The starting design was an 84-residue minibinder with two helices joined by a loop, both resting against its target, an AraC-type DNA-binding protein from Actinomycetes. All structures and binding effects described here were predicted by computer, and none was measured.

Target: MTRFIDANLADPQLSPSTIAAAHFVSVRALHQVFEGSGETVSGEIRRRRIDRCRQDLADAQQSQVPVAAIGARWGLSDPAHFSRLFRSVVGSPPAAFRRGSLS

Starting design: DLSVEEFDELMERFDQIEEILEELARRMARRRRDDGDDNDDSDRIIRILRRLIEILRTIRRRFYASYLRHWRRRRRRRRRRRQQ

Predicted structure:
Amino acid sequence: MTRFIDANLADPQLSPSTIAAAHFVSVRALHQVFEGSGETVSGEIRRRRIDRCRQDLADAQQSQVPVAAIGARWGLSDPAHFSRLFRSVVGSPPAAFRRGSLS
Amino acid sequence: DLSVEEFDELMERFDQIEEILEELARRMARRRRDDGDDNDDSDRIIRILRRLIEILRTIRRRFYASYLRHWRRRRRRRRRRRQQ
């Protein structure tokens, strides 16, 4: 299941429903698998998306790609939502994180 | 004619201003409930704050869309030059 999530992180339609359908399980059965991990399915998707954005923001070769475009690349297409989610997970705004990483 | 860094900084400023206005509106709404206040001025100020937030969101959205379109066009031109 985690390989499927990673392969589809950029798809904004990725959801517990699409994951469950792709694996021929109910949404309930999928949630039970993730209860053992200590995260919800949606929480894991959000965390993995932010991790990919963090990696791209720290990449000097991508310094000329707007922050919001990096968010959209990984399925976080609303810039305000991306900015607030990134802050909540990483502890700083995405532009500030990039500045600190590339300094 | 903004650099990517300048554009990102501006988007961060919009987000900060929105958060400030949202918090102010929340504080005023809490105070109004706690006091049982019939003051029409408090209601008017809350409505003005909410309208300003909507206007700010609209301006940010339009500016973001415009900048991203120009950035994508510049990227396409650079790619074509490299292929020549």

The binder's first helix ran from a target loop around Gln64 and Pro66, past Arg98, to a target helix carrying Ser83, Arg84 and Arg87, presenting acidic side chains to the arginines. The second helix lay alongside, touching the target's Ala80, Pro79 and Ala68 and reaching the same loop. Each mutant was compared with the current lead, the best design up to that point, which at first was the starting design.

The first swap was Asp8Phe. The binder's Asp8 hydrogen-bonded to the backbone of the target's Val67, packed against that residue and formed a salt bridge with Arg98. The mutant was far less likely to bind, by the model, and had no reliable placement on the target. A phenyl ring can make neither polar interaction, and it probably crowded the site too.

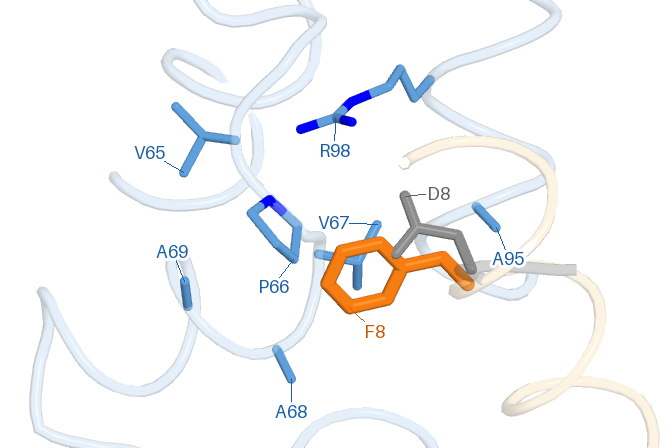
Asp8Phe laid onto the earlier design's pose near the target's Val67 and Arg98, with the old side chain gray, the new one orange and target residues blue. These views use one predicted model apiece and draw its polar contacts as dashes; the text goes by what most predictions agree on, which may be fewer bonds.

Val4Phe enlarged a binder side chain that nestled against the target's Gln64 and Pro66. The predicted effect was strongly negative, and the model could not place the binder with confidence. The space beside this loop may be too tight for a ring.

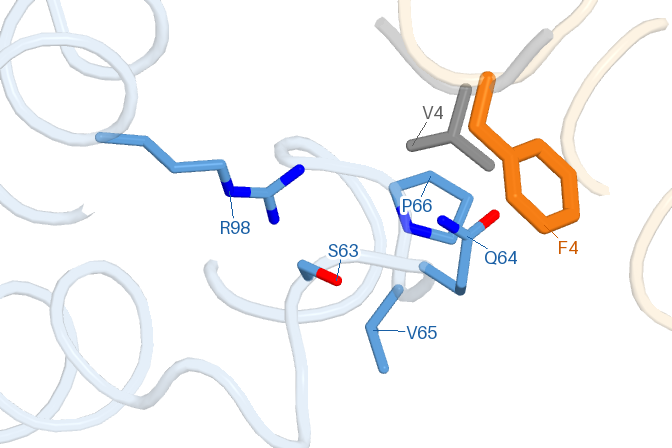
Val4Phe beside the target's Gln64 and Pro66.

Farther along the first helix, Glu22Tyr replaced a salt-bridge partner of the target's Arg84. By the model, this made binding less likely. Tyrosine found no lasting contact, so the swap seems to have given up a charge pair for nothing in return.

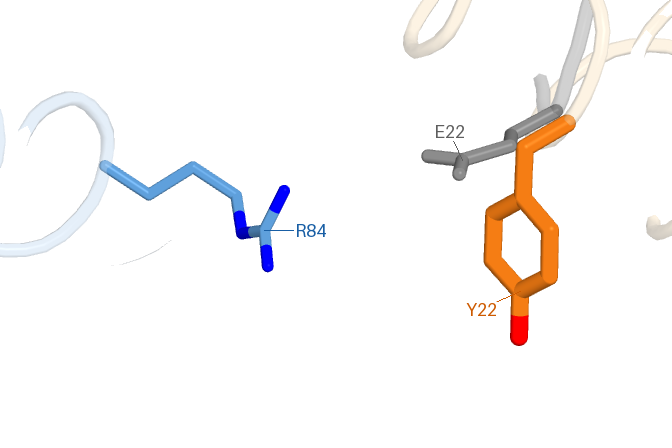
Glu22Tyr with the target's Arg84.

Phe7Leu changed a binder ring that lay against the target's Pro66. The predicted effect was negative. Leucine still reached the proline, while elsewhere the binder's Asp8 and Glu12 met Ala95, its Arg61 paired with Asp78, and Glu12 left Pro93. Aromatic faces stack well on proline, and leucine was probably a poorer substitute.

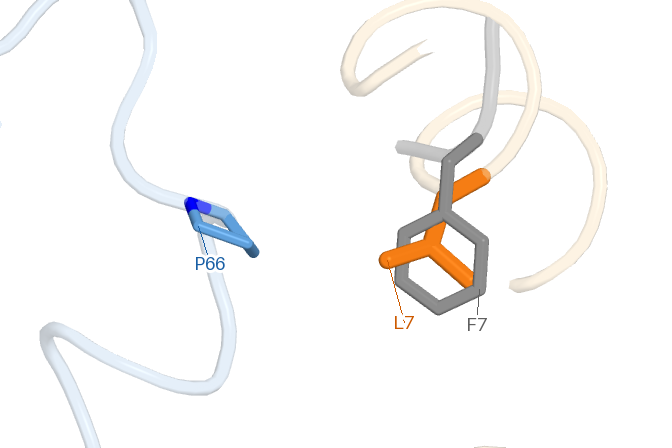
Phe7Leu next to the target's Pro66.

Asp8Asn returned to the binder residue that held the target's Val67 backbone and Arg98, keeping its size but removing its charge. Binding became much less likely, by the model, with no dependable pose. Since both a near-identical amide and a bulky ring fared badly here, the carboxylate itself appears to matter.

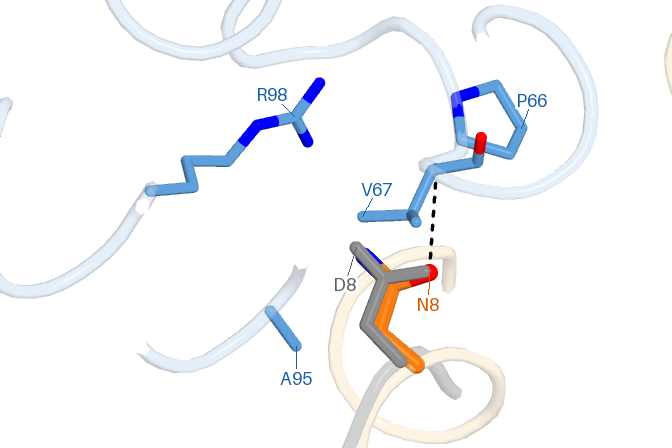
Asp8Asn near the target's Val67 and Arg98.

On the second helix, Tyr67Ser shortened a binder residue that only grazed the target's Pro66. The predicted effect was large and negative, leaving the binder's position uncertain. So faint a contact does not explain that. The tyrosine may have braced neighboring binder residues, and serine is also a poor helix former.

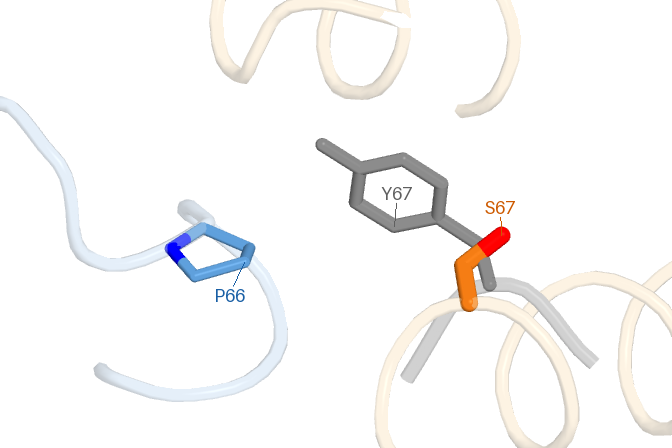
Tyr67Ser near the target's Pro66.

His70Glu put a negative charge at a binder position with no persistent target contact. The mutant was about as likely to bind, by the model, and the current lead stayed. Glutamate also remained clear of the target, which probably explains the indifference.

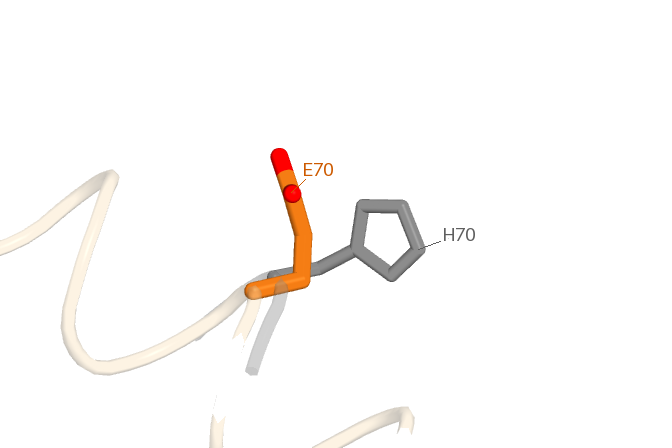
His70Glu, with no target residue close enough to draw.

Asp15Trp brought the largest side chain to a spot where the binder's aspartate hydrogen-bonded to the target's Ser83. The model rated this mutant far less likely to bind and gave it no trustworthy pose. The indole was presumably too bulky to sit against the target helix.

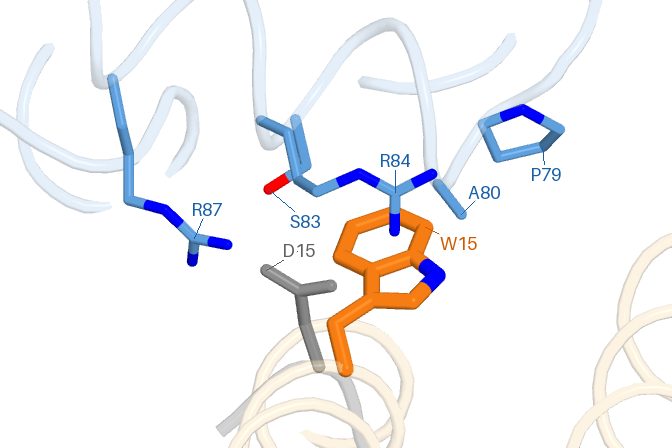
Asp15Trp facing the target's Ala80, Ser83 and Arg84.

Val4Leu made a modest enlargement of the binder's valine, which touched the target's Gln64 and Pro66. The predicted effect was sharply negative, again without a reliable placement. Both leucine and phenylalanine reach farther than valine, suggesting that a greasy side chain here must also be short.

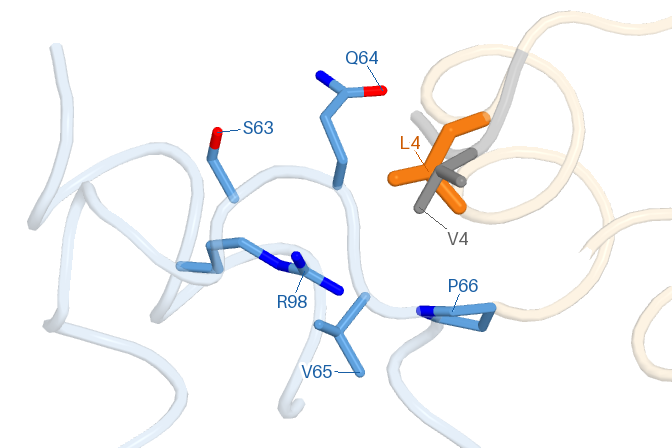
Val4Leu beside the target's Gln64 and Pro66.

In Arg60Leu, the outgoing binder arginine had rested on the target's Ala80. This mutant was less likely to bind, by the model. Leucine kept no regular contact, although the binder's Leu68 now met Pro66. Arginine's long chain may have spanned a gap that leucine could not.

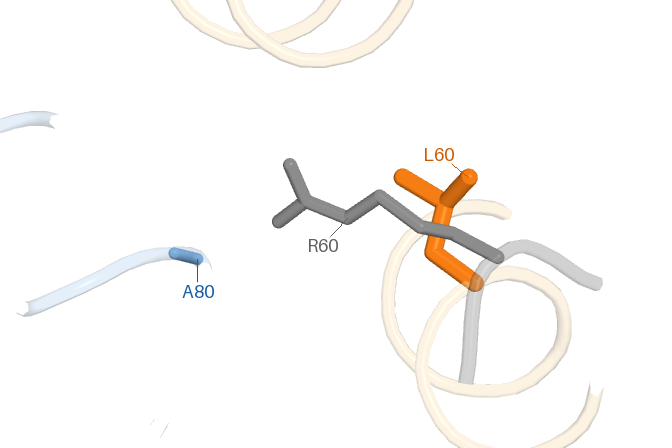
Arg60Leu near the target's Ala80.

Glu5Gln neutralized a binder residue that just brushed the target's Arg99. The predicted effect was about neutral. Glutamine lightly touched Ser63 and Gln64 instead, and the binder's Asp15 lost its hydrogen bond to Ser83. Neither that bond nor the charge at position 5 seemed to count for much.

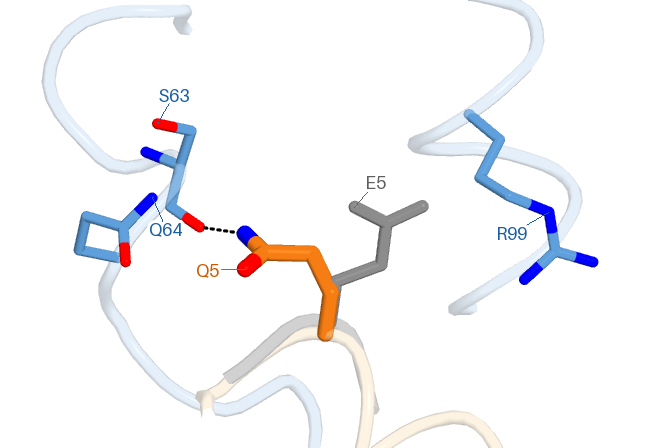
Glu5Gln among the target's Ser63, Gln64 and Arg99.

Trp71Val removed a binder indole that hydrogen-bonded to the backbone of the target's Gln64 and covered Val65 and Pro66. Binding was less likely, by the model. Valine had no stable hold on the target. The binder's Met11 and Arg60 picked up Pro79 and its Arg61 paired with Asp78, while Glu12 left Pro93. Those gains apparently could not replace a side chain offering both a broad surface and a hydrogen-bond donor.

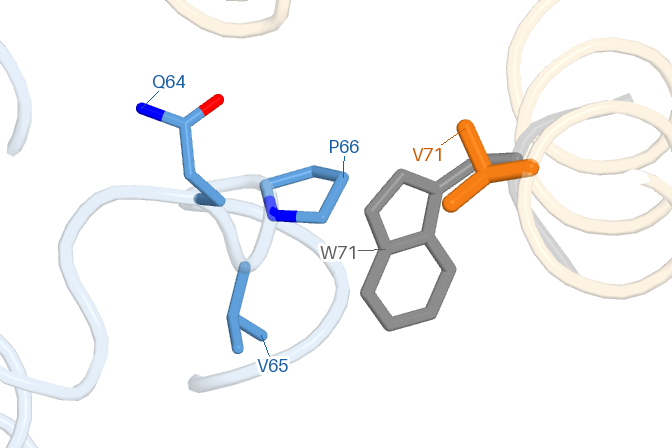
Trp71Val by the target's Gln64, Val65 and Pro66.

Asp15Asn took the charge off the binder residue hydrogen-bonded to the target's Ser83. The predicted effect was positive, and this mutant became the current lead. Asparagine settled against Ala80, and the binder's Met11 reached Pro79. Meanwhile its Val4 lost Pro66, and its Glu12 lost Pro93 and a salt bridge to Arg99. A neutral amide costs less to pull out of water than a carboxylate, which may have let it sit closer to this small, largely nonpolar patch.

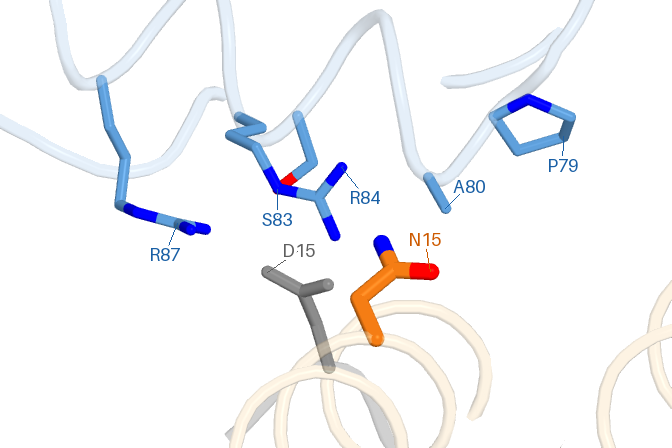
Asp15Asn with the target's Pro79, Ala80 and Ser83.

With Asn15 carried forward, Arg33Gly stripped the side chain from a first-helix residue that had no regular target contact. By the model, the chance of binding was essentially unchanged. Glycine made no contact either, though the binder's Glu12 regained Pro93. Glycine can loosen a helix, but any such cost away from the interface did not show.

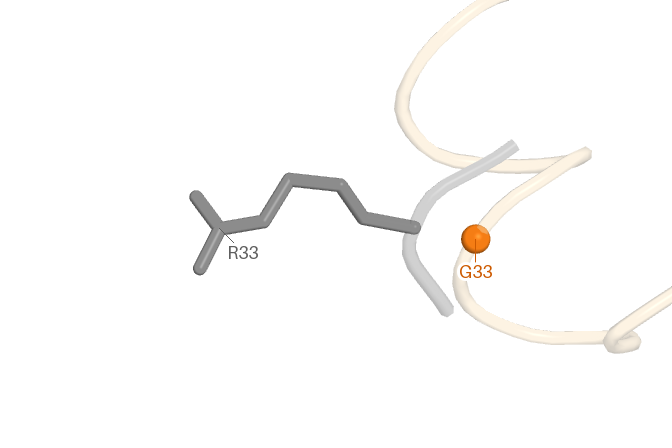
Arg33Gly, with no target residue near enough to show.

Asn39Asp added a charge in the binder's connecting loop, where asparagine stayed off the target. The predicted effect was negligible. Aspartate stayed off it too, so the charge probably faced only water.

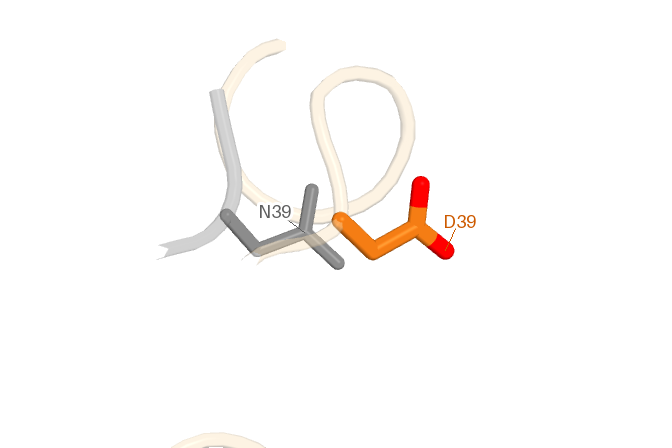
Asn39Asp, with no target residue within drawing range.

Leu10Ile changed the branching of a first-helix residue that had no sustained target contact. The model found binding about as likely as before. Isoleucine gained no contact, and its similar size and greasiness probably made it an even trade.

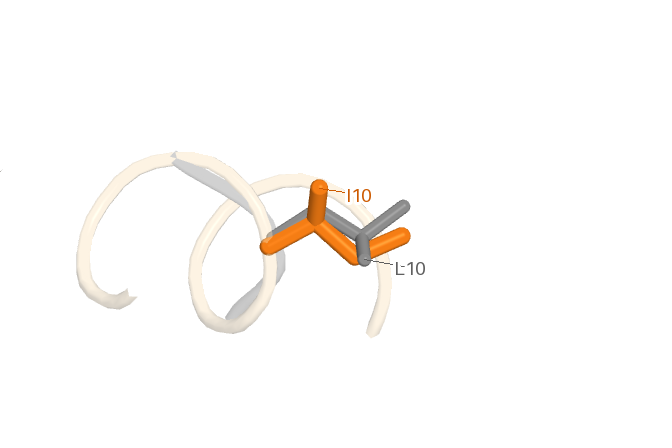
Leu10Ile, with no nearby target residue to display.

Asn15Glu put a longer, charged side chain where the current lead's asparagine touched the target's Ala80. The predicted effect was negative. Glutamate restored the hydrogen bond to Ser83, and the binder's Glu12 met Pro93, but its Met11 lost Pro79. Both acids tried here bonded to the serine and both trailed asparagine, while tryptophan had done badly. The site seems to prefer something small and neutral, despite the arginines nearby.

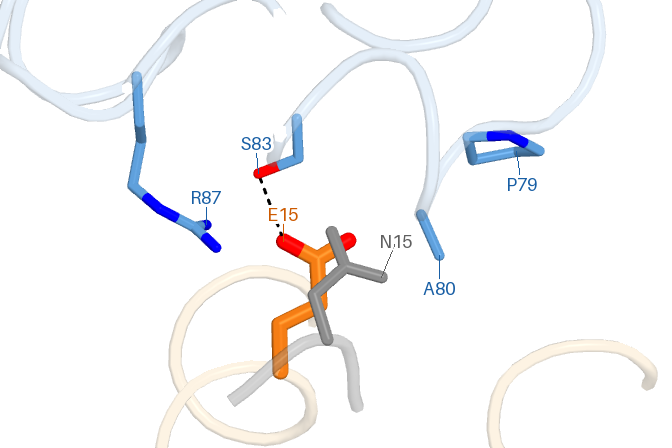
Asn15Glu with the target's Pro79, Ala80 and Ser83.

Glu9Leu made a hydrophobic residue of a binder glutamate that skimmed the target's Arg99. The likelihood of binding hardly moved, by the model, so Glu9 was kept. Leucine skimmed the same arginine, and the binder's Glu12 touched Pro93. Position 9 was probably too peripheral for its chemistry to matter.

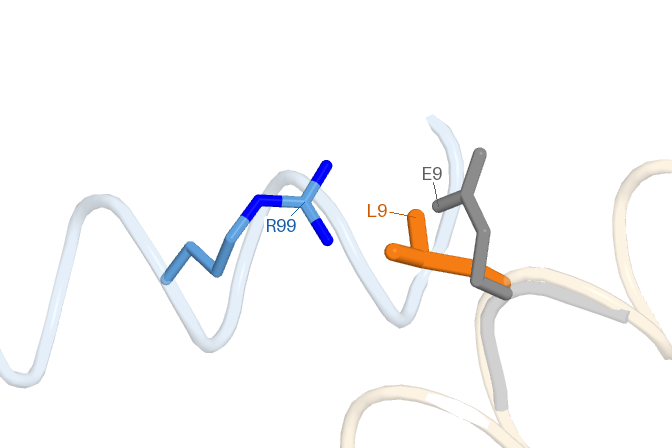
Glu9Leu near the target's Arg99.

Tyr64Lys replaced a second-helix ring that, in the current lead, leaned on the target's Ala68. This mutant was more likely to bind, by the model, and took over as the current lead. Lysine kept the Ala68 contact and added a hydrogen bond to the backbone of Ser77, while the binder's Val4 and Leu68 both gained Pro66. Its flexible carbon chain apparently supplied enough packing while delivering an amine to a backbone carbonyl.

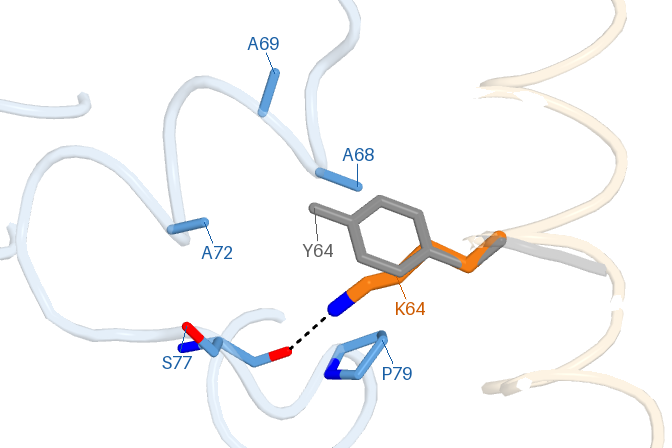
Tyr64Lys with the target's Ala68, Ser77 and Pro79.

The best design overall was therefore Asp15Asn/Tyr64Lys. It was far more likely to bind than the starting design, by the model, and its interface was predicted with confidence.

Final design: DLSVEEFDELMERFNQIEEILEELARRMARRRRDDGDDNDDSDRIIRILRRLIEILRTIRRRFKASYLRHWRRRRRRRRRRRQQ

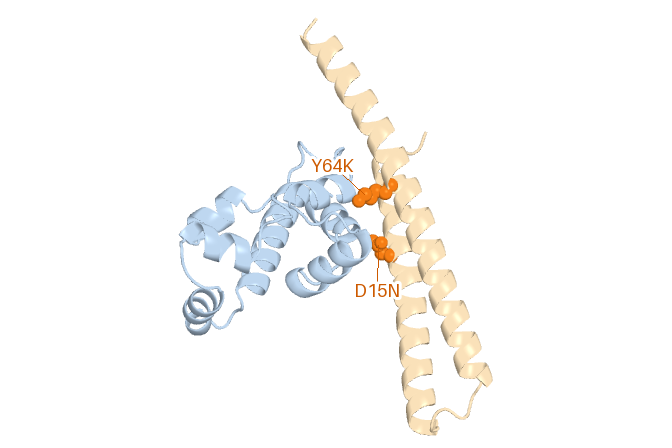
The whole final complex, with the target pale blue, the binder pale orange and the side chains that differ from the start as orange spheres.

For this target, the predictions favor a close fit around its Pro66 loop. On the binder, that means a charged Asp8 for the Val67 backbone and Arg98, a compact Val4, an aromatic Phe7, and Trp71 to cover the loop and bond to its backbone. Leu68 added packing there, and Tyr67 was worth keeping despite its slight contact.

Around the target's Ser77 to Ser83, the predictions favor a small, neutral residue at binder position 15, where asparagine ended up against Ser83 with Met11 on Pro79 nearby. Position 64 was best served by lysine, which could both pack and donate a hydrogen bond. The binder's Glu19 paired with the target's Arg87 but was never varied. Glu22 and Arg60 did better than their replacements, although neither held a steady contact in the final model.

The changes to avoid, by these predictions, are extra bulk at binder position 4, loss of the charge at 8, an acid or a large ring at 15, and smaller replacements for the aromatics at 7, 67 and 71. Positions 5, 9, 10, 33, 39 and 70 tolerated the swaps tried but offered no predicted gain.